Side-chain preferences of a nanobody against a Pseudomonas HPt domain

The target is a Pseudomonas protein containing a histidine-containing phosphotransfer (HPt) domain. The site is a glutamate-rich helical surface together with a loop near the target's N-terminus. Nothing here was measured: all structures and effects come from a model that predicts structure.

Target sequence: MSGLKLIDEAVLERLAAETSNAMLERMINMFVLEAQRRMDAMLGKLAEMDCHGVEDEAHTLKSNAATFGANQLSALARELELACKRLDKERVAQLLPETEETLQETLAVYRQRFNIKQSA

Starting nanobody: QVQLVESGGGLVQAGGSLRLSCAASGFTISNQYMWWYRQAPGKEREWVAAIGRDGSRIWYADSVKGRFTISRDNAKNTVYLQMNSLKPEDTAVYYCNVRLPISGDYAERYWGQGTQVTVSA

Predicted complex (target, then binder):
């Protein structure tokens, strides 16, 4: 845990170099909105006892978070996906509040680093 | 200095109740998730309950659902765990914790010293 940053700066620097600072900012804006939407969807799907739905959202969040250097969030989403595959409902219940907590911390860093439009 | 101090533990008979408190200092709890864990002798530390920043989201481990209630009092900077219908398997040291940013890129969890709960048959 203490060795993982919320945001891997090297990933962001590489993305900016491969595209542009302006393009990175637009991509981060979309990621921030989509990550929050997926978190809300996972909470809703668990309330409906839809573990497959939670698994699908966690899978996508894992990949998207990794793409933008959100390594702690990506690691939690991976654990969440795996717990869903194992039908480990107790572990899923524990991981959701941890993922939501880490998501909010991660999004706060992006909002501080980039010009992010308010949700909605 | 960030500090969490648990209190309210003790010895109680099965079926009894206890109310634990977690008093925070060095930060305000109002914008933080607050957590309860417990650790029985020879076992790994186990999650018990969590409460979201404004109290709108609350989570419980299955083993305590319906018996334990987490709550927060932001004015007193304190989180509570009301434990009813206690069982011998609830015997453990109970800890609260919080995750706080240390720098813009890092966050760490701070743990209290714990309070012993012992439930006799």
């Amino acid at each position: 845990m203490s060795g993982l940053k919320l945001i891997d700066e090297a990933v962001l620097e590489r993305l900016a170099a491969e595209t542009s600072n302006a393009m990175l900012e637009r991509m981060i804006n979309m990621f921030v909105l989509e990550a929050q939407r997926r978190m809300d969807a996972m909470l809703g799907k668990l309330a409906e006892m839809d573990c497959h739905g939670v698994e699908d959202e966690a899978h996508t969040l894992k990949s998207n978070a990794a793409t933008f250097g959100a390594n702690q969030l990506s690691a939690l989403a991976r654990e969440l996906e795996l717990a869903c595959k194992r039908l480990d409902k107790e572990r899923v219940a524990q991981l959701l509040p941890e993922t939501e907590e880490t998501l909010q911390e991660t999004l706060a860093v992006y909002r501080q680093r980039f010009n992010i439009k308010q949700s909605a | 200095q960030v500090q969490l101090v648990e209190s309210g533990g003790g010895l109680v008979q099965a079926g009894g109740s206890l109310r634990l408190s977690c008093a925070a200092s060095g930060f305000t709890i109002s914008n933080q998730y607050m957590w309860w864990y417990r650790q029985a002798p020879g076992k790994e530390r186990e999650w018990v309950a969590a409460i979201g920043r404004d109290g709108s989201r609350i989570w419980y481990a299955d083993s305590v659902k319906g018996r334990f209630t987490i709550s927060r009092d932001n004015a007193k900077n304190t989180v509570y765990l009301q434990m009813n219908s206690l069982k011998p398997e609830d015997t453990a040291v109970y800890y609260c914790n919080v995750r706080l940013p240390i720098s813009g890129d890092y966050a760490e969890r701070y743990w209290g010293q714990g309070t012993q709960v012992t439930v006799s048959a």

Numbering is sequential along each chain, without an antibody numbering scheme. Every change is made in the binder, and each variant is built on and compared with the incumbent, the best design so far.

The first variant is Y33D, in CDR1, where the tyrosine lies against target E100 and E101. Predicted affinity falls steeply, and the starting design stays. The model cannot place the variant reliably, plausibly because a broad ring has given way to a negative charge beside two glutamates.

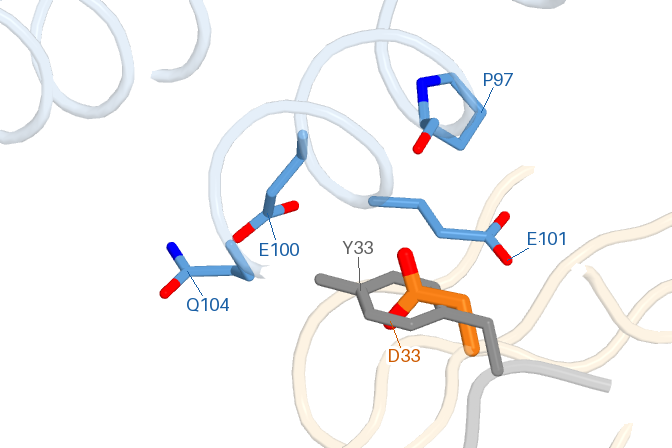
Y33D, with the old side chain in gray, the new one in orange and target P97, E100, E101 and Q104 in blue. These views use one predicted model apiece and draw its polar contacts as dashes; the text follows the consensus of the predictions, so the two can differ.

R57T replaces a CDR2 arginine that touches target L43 and forms a salt bridge with E100. This variant is a far poorer predicted binder and is dropped. No dependable pose emerges; threonine presumably lacks both the reach and the charge to engage those residues.

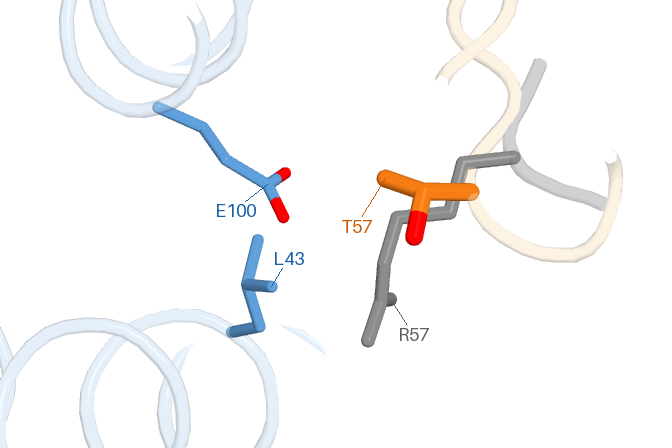
R57T beside target L43 and E100.

W35N/R57Y/W59I/D105W alters that arginine along with W35, which covers target P97, E98 and E101, W59, which rests on target P97, and D105, which meets target K5 and L6. The combination is far inferior by the score and is discarded. Its placement is uncertain. Losing both tryptophans around the proline may be costly, but no single change can be blamed.

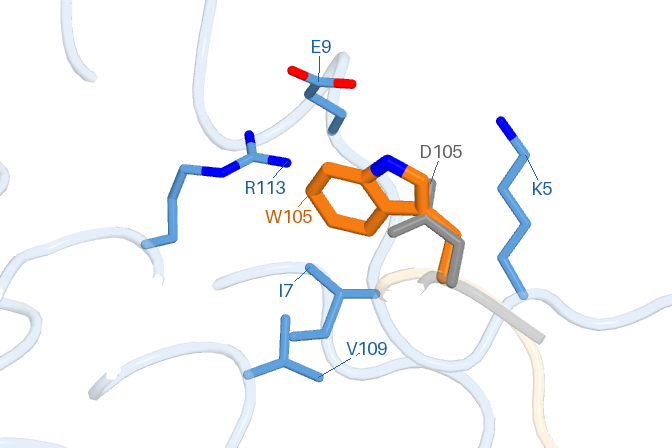
D105W among target K5, I7, E9, V109 and R113.

Y33K/A50G/R99Q/Y106F also spans all three CDRs. Besides the Y33 ring, it replaces A50, which grazes target P97, R99, which contacts target Q72 and E101 and pairs with E105, and Y106, which lies on target L4 and K5. Predicted affinity falls sharply, so the incumbent stands. Without a trustworthy pose, the lost ring at 33 and the lost salt bridge are only suspects.

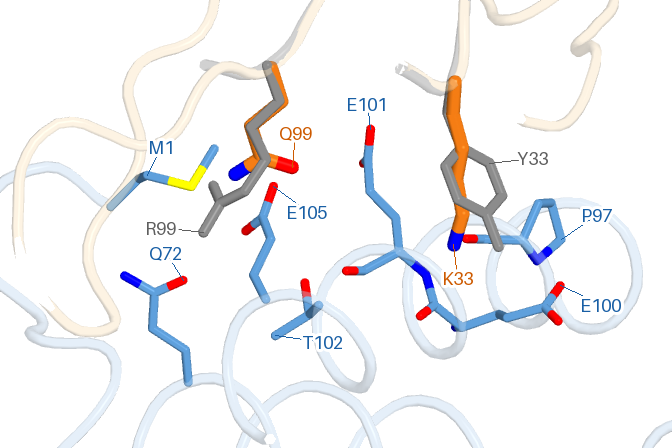
R99Q and Y33K, laid onto the incumbent's pose, with target M1, Q72, P97, E100, E101, T102 and E105.

D105E lengthens a CDR3 aspartate that touches target K5, shares a backbone hydrogen bond with L6 and sits near the like charge of E9. Predicted affinity is essentially unchanged, and the change is not kept. The glutamate retains the backbone bond and adds a salt bridge with target K5, but it also presses against E9, so attraction and repulsion may cancel.

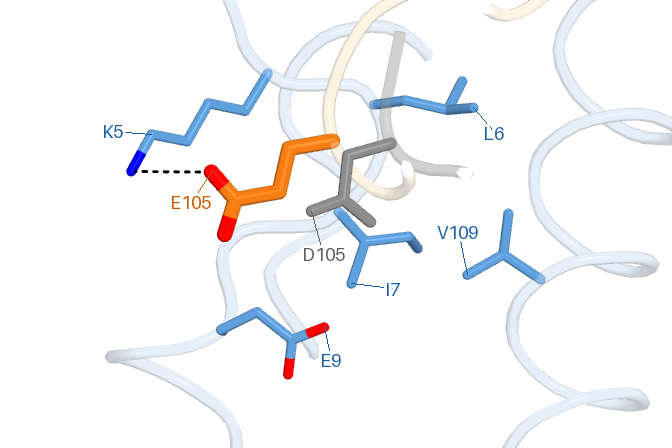
D105E with target K5, L6, I7, E9 and V109.

Y33F removes only the hydroxyl from the ring lying on target E100 and E101. The variant is superior by the score and becomes the incumbent. Phenylalanine touches the same glutamates, so the contacts do not explain the gain, although they suggest that the ring suffices here.

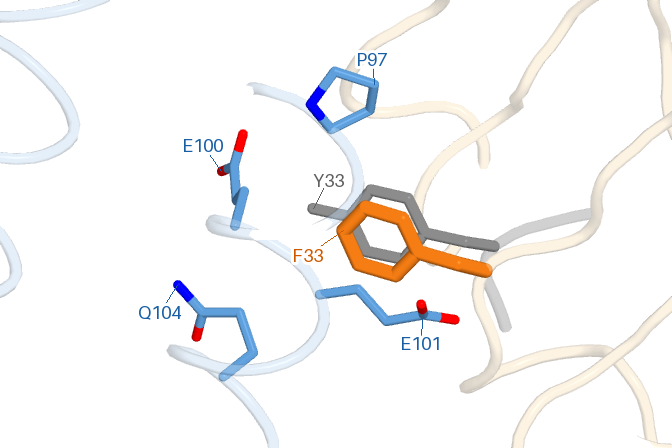
Y33F against target P97, E100, E101 and Q104.

D105N substitutes an amide for the carboxylate next to target K5, L6 and E9. Predicted affinity rises, and the change is carried forward with F33. Asparagine preserves the backbone pairing, adds hydrogen bonds to the backbone of target L6 and I7, and leans on I7. It probably suits this spot because it can donate hydrogen bonds and, unlike either acid, is not repelled by target E9.

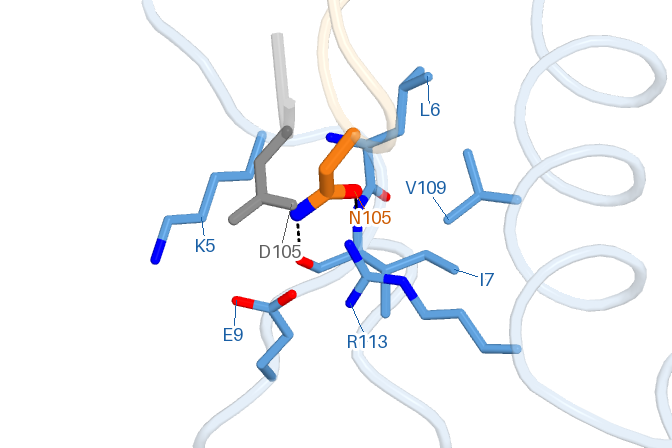
D105N with target K5, L6, I7, E9, V109 and R113.

In R57V/R99L/N105G/A107Y, the outgoing R57 is paired with target D40 and E100, and R99 with target E105. Binder N105 holds the N-terminal loop, while A107 only brushes target S2, L6 and E105. The result is a much poorer predicted binder and is set aside. The model finds no convincing arrangement, perhaps because salt bridges and side-chain hydrogen bonds are removed together.

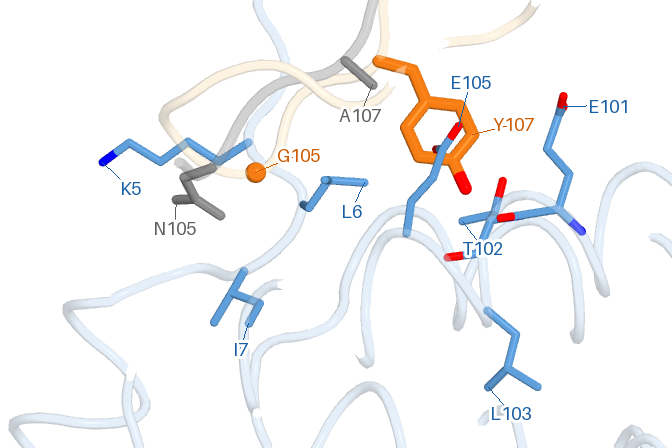
A107Y and N105G, superimposed on the incumbent's pose, with target K5, L6, I7, E101, T102, L103 and E105.

W35Y/W59E/Y106S/E108F exchanges both tryptophans on target P97, the tyrosine along target G3, L4 and K5, and a glutamate touching target M1. By the score it is greatly inferior, leaving the incumbent in place. Its binding mode is unresolved. An acid at 59, where tryptophan also touched target E100, could be unfavorable, though its effect is not isolated.

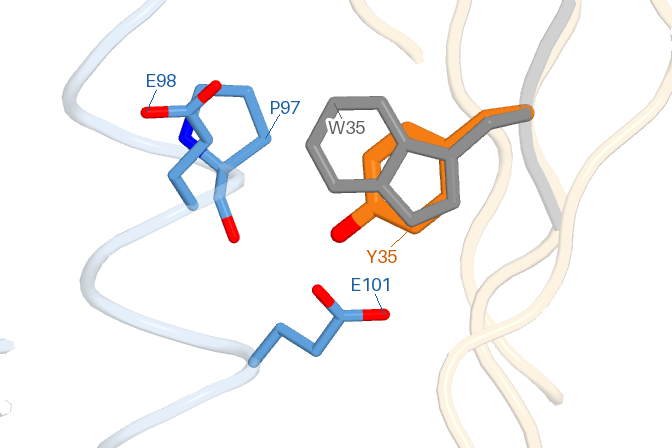
W35Y, laid onto the incumbent's pose, with target P97, E98 and E101.

W35R changes just the tryptophan that spans target P97, E98 and E101 and hydrogen-bonds to the last. Predicted affinity falls a long way, and W35 is retained. Arginine forms a salt bridge with target E101 and a hydrogen bond to the P97 backbone, but the ring's packing is gone, and binder W59 loses contact with target E100. Complementary charge apparently cannot replace a broad, flat surface here.

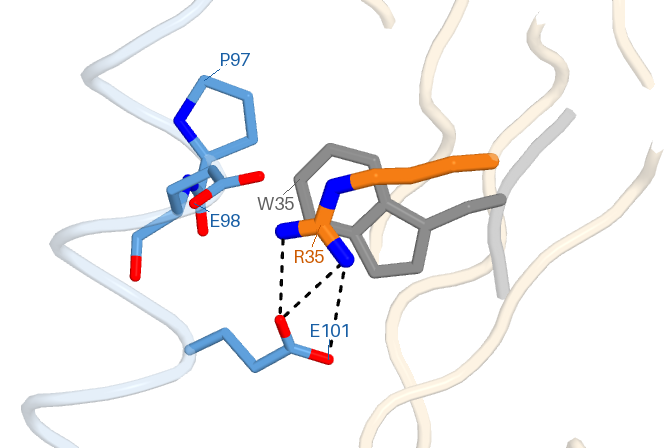
W35R beside target P97, E98 and E101.

Y106D puts an acid in place of the ring along target G3, L4 and K5. The variant is about level with the incumbent and is not adopted. Aspartate hydrogen-bonds to target Q72, and the binder's G104 backbone to target K5, while binder N105 loses its side-chain bond to target L6. The new polar contacts may offset the losses.

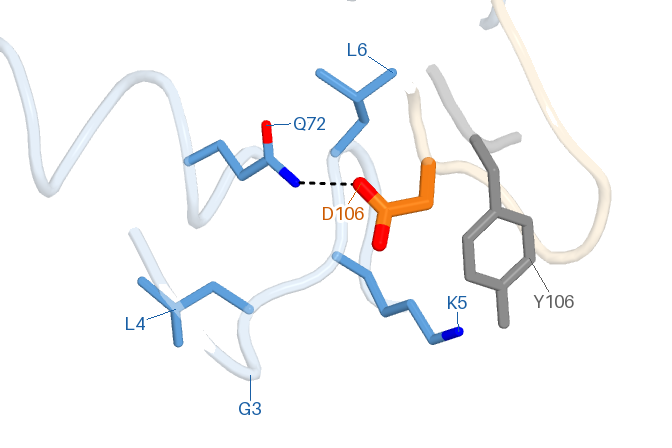
Y106D with target G3, L4, K5, L6 and Q72.

A50M enlarges a CDR2 residue that scarcely reaches target P97. It yields a poorer predicted binder, so alanine stays. Methionine does settle against the proline, while binder W59 trades target E100 for L43. The extra bulk may disturb a neighbor that was already well placed.

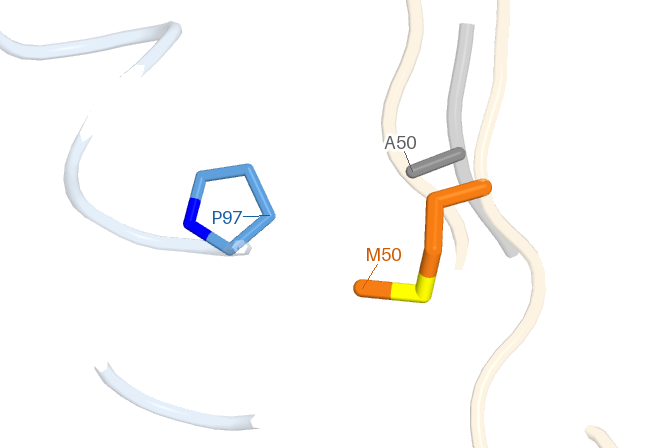
A50M next to target P97.

Q32R/F33Y/G104D/A107L restores the hydroxyl to the ring on target E100 and E101 and alters three loosely engaged positions. Q32 has no consistent partner, G104 skims target V109, Q112 and R113, and A107 lightly meets target S2, L6 and E105. Predicted affinity rises, and all four changes enter the incumbent. R32 forms a salt bridge with target E105, and D104 with target R113. L107 nestles against target L6 and E105, its backbone pairing with G3 and L4. Y33 adds contact with target P97 and hydrogen bonds to E100 and, through its own backbone, E101. Matched charges and a better-anchored loop are likely contributors, but the credit cannot be divided, and tyrosine is not shown to beat phenylalanine.

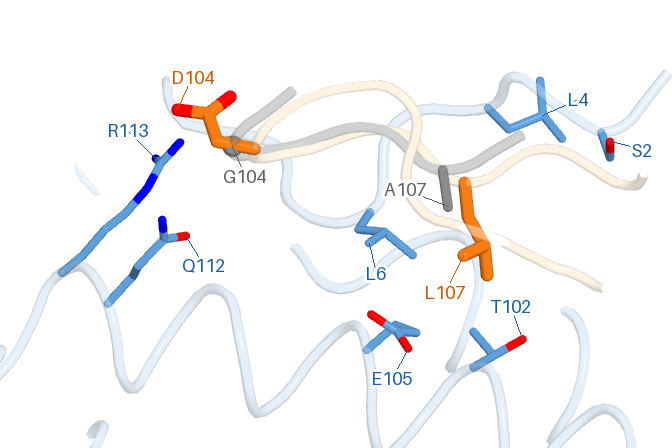
A107L and G104D with target S2, L4, L6, T102, E105, Q112 and R113.

R109V removes a CDR3 arginine now paired with target E98. Predicted affinity hardly moves, and arginine is kept. Valine makes no lasting contact, but binder Y37 and R99 both gain contacts with target E98, which may compensate.

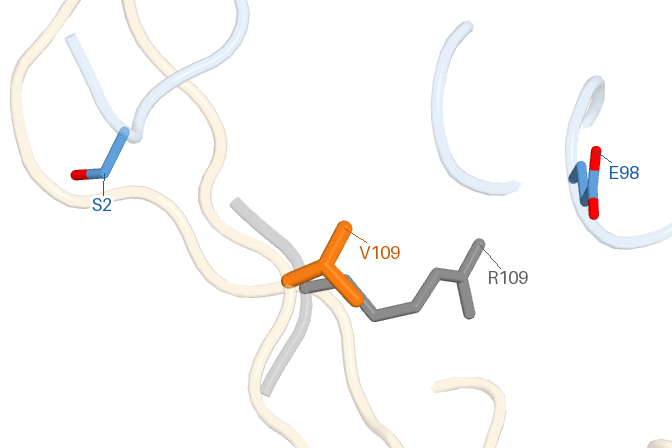
R109V with target S2 and E98.

N105G, this time alone, deletes the side chain that touches target I7 and hydrogen-bonds to its backbone. The variant is inferior by the score and is not retained. Glycine keeps only the backbone pairing with target L6. Since it too is uncharged, asparagine's value seems to go beyond avoiding repulsion, whether through its own contacts or a less flexible loop.

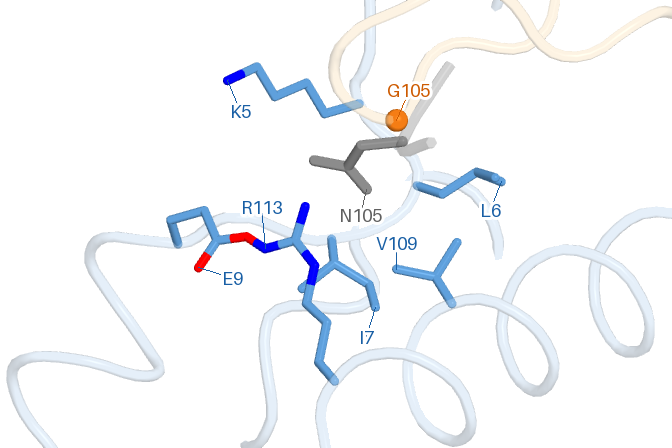
N105G with target K5, L6, I7, E9, V109 and R113.

Y106D recurs on the present incumbent, where the tyrosine lies on target L4 and K5. The two designs are comparable predicted binders, and tyrosine remains. Aspartate touches target K5 and forms a salt bridge with it, which seems a fair exchange for the ring's packing.

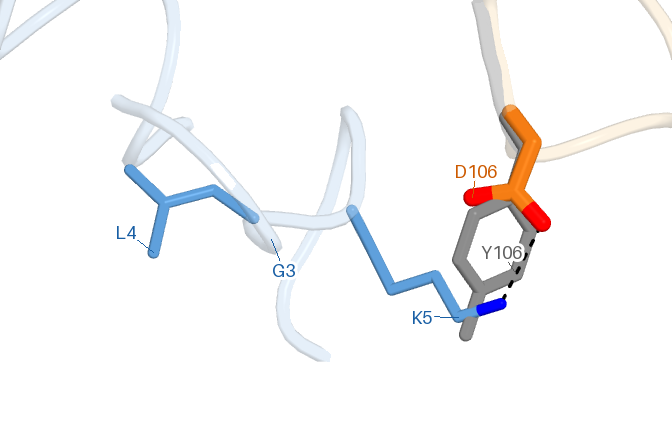
Y106D beside target G3, L4 and K5.

The best design overall is therefore the incumbent carrying Q32R/G104D/D105N/A107L, with position 33 back at tyrosine. It is a far better predicted binder than the start, and its interface is modelled with confidence.

Final sequence: QVQLVESGGGLVQAGGSLRLSCAASGFTISNRYMWWYRQAPGKEREWVAAIGRDGSRIWYADSVKGRFTISRDNAKNTVYLQMNSLKPEDTAVYYCNVRLPISDNYLERYWGQGTQVTVSA

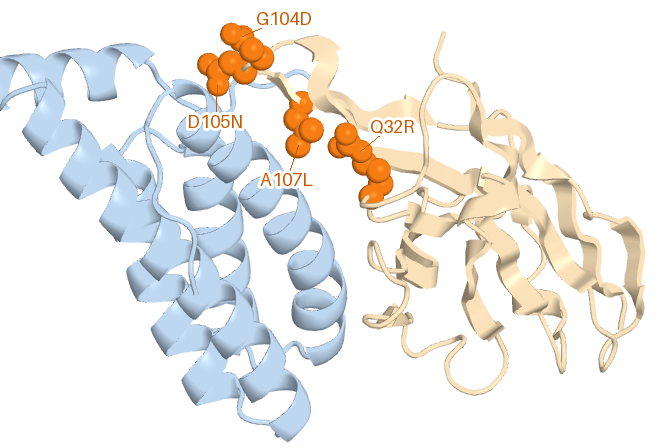
The final complex, with the target pale blue, the binder pale orange and side chains that differ from the start as orange spheres.

On this target, the predictions favor aromatic cover over the helical patch from P97 to E101: tryptophan at binder position 35, tyrosine or phenylalanine at 33, and a small residue at 50. Binder W47 and W59 extend that cover toward target A93, although neither is tested alone. Around the rings, the predictions favor arginine at 57, facing target E100, and asparagine at 105, along the backbone of target L6 and I7. Binder R32, D104 and L107 are supported only as part of a group, while 106 tolerates aspartate and 109 valine. They disfavor an acid at 33, arginine at 35, added bulk at 50, a short neutral residue at 57, and an acid or glycine at 105.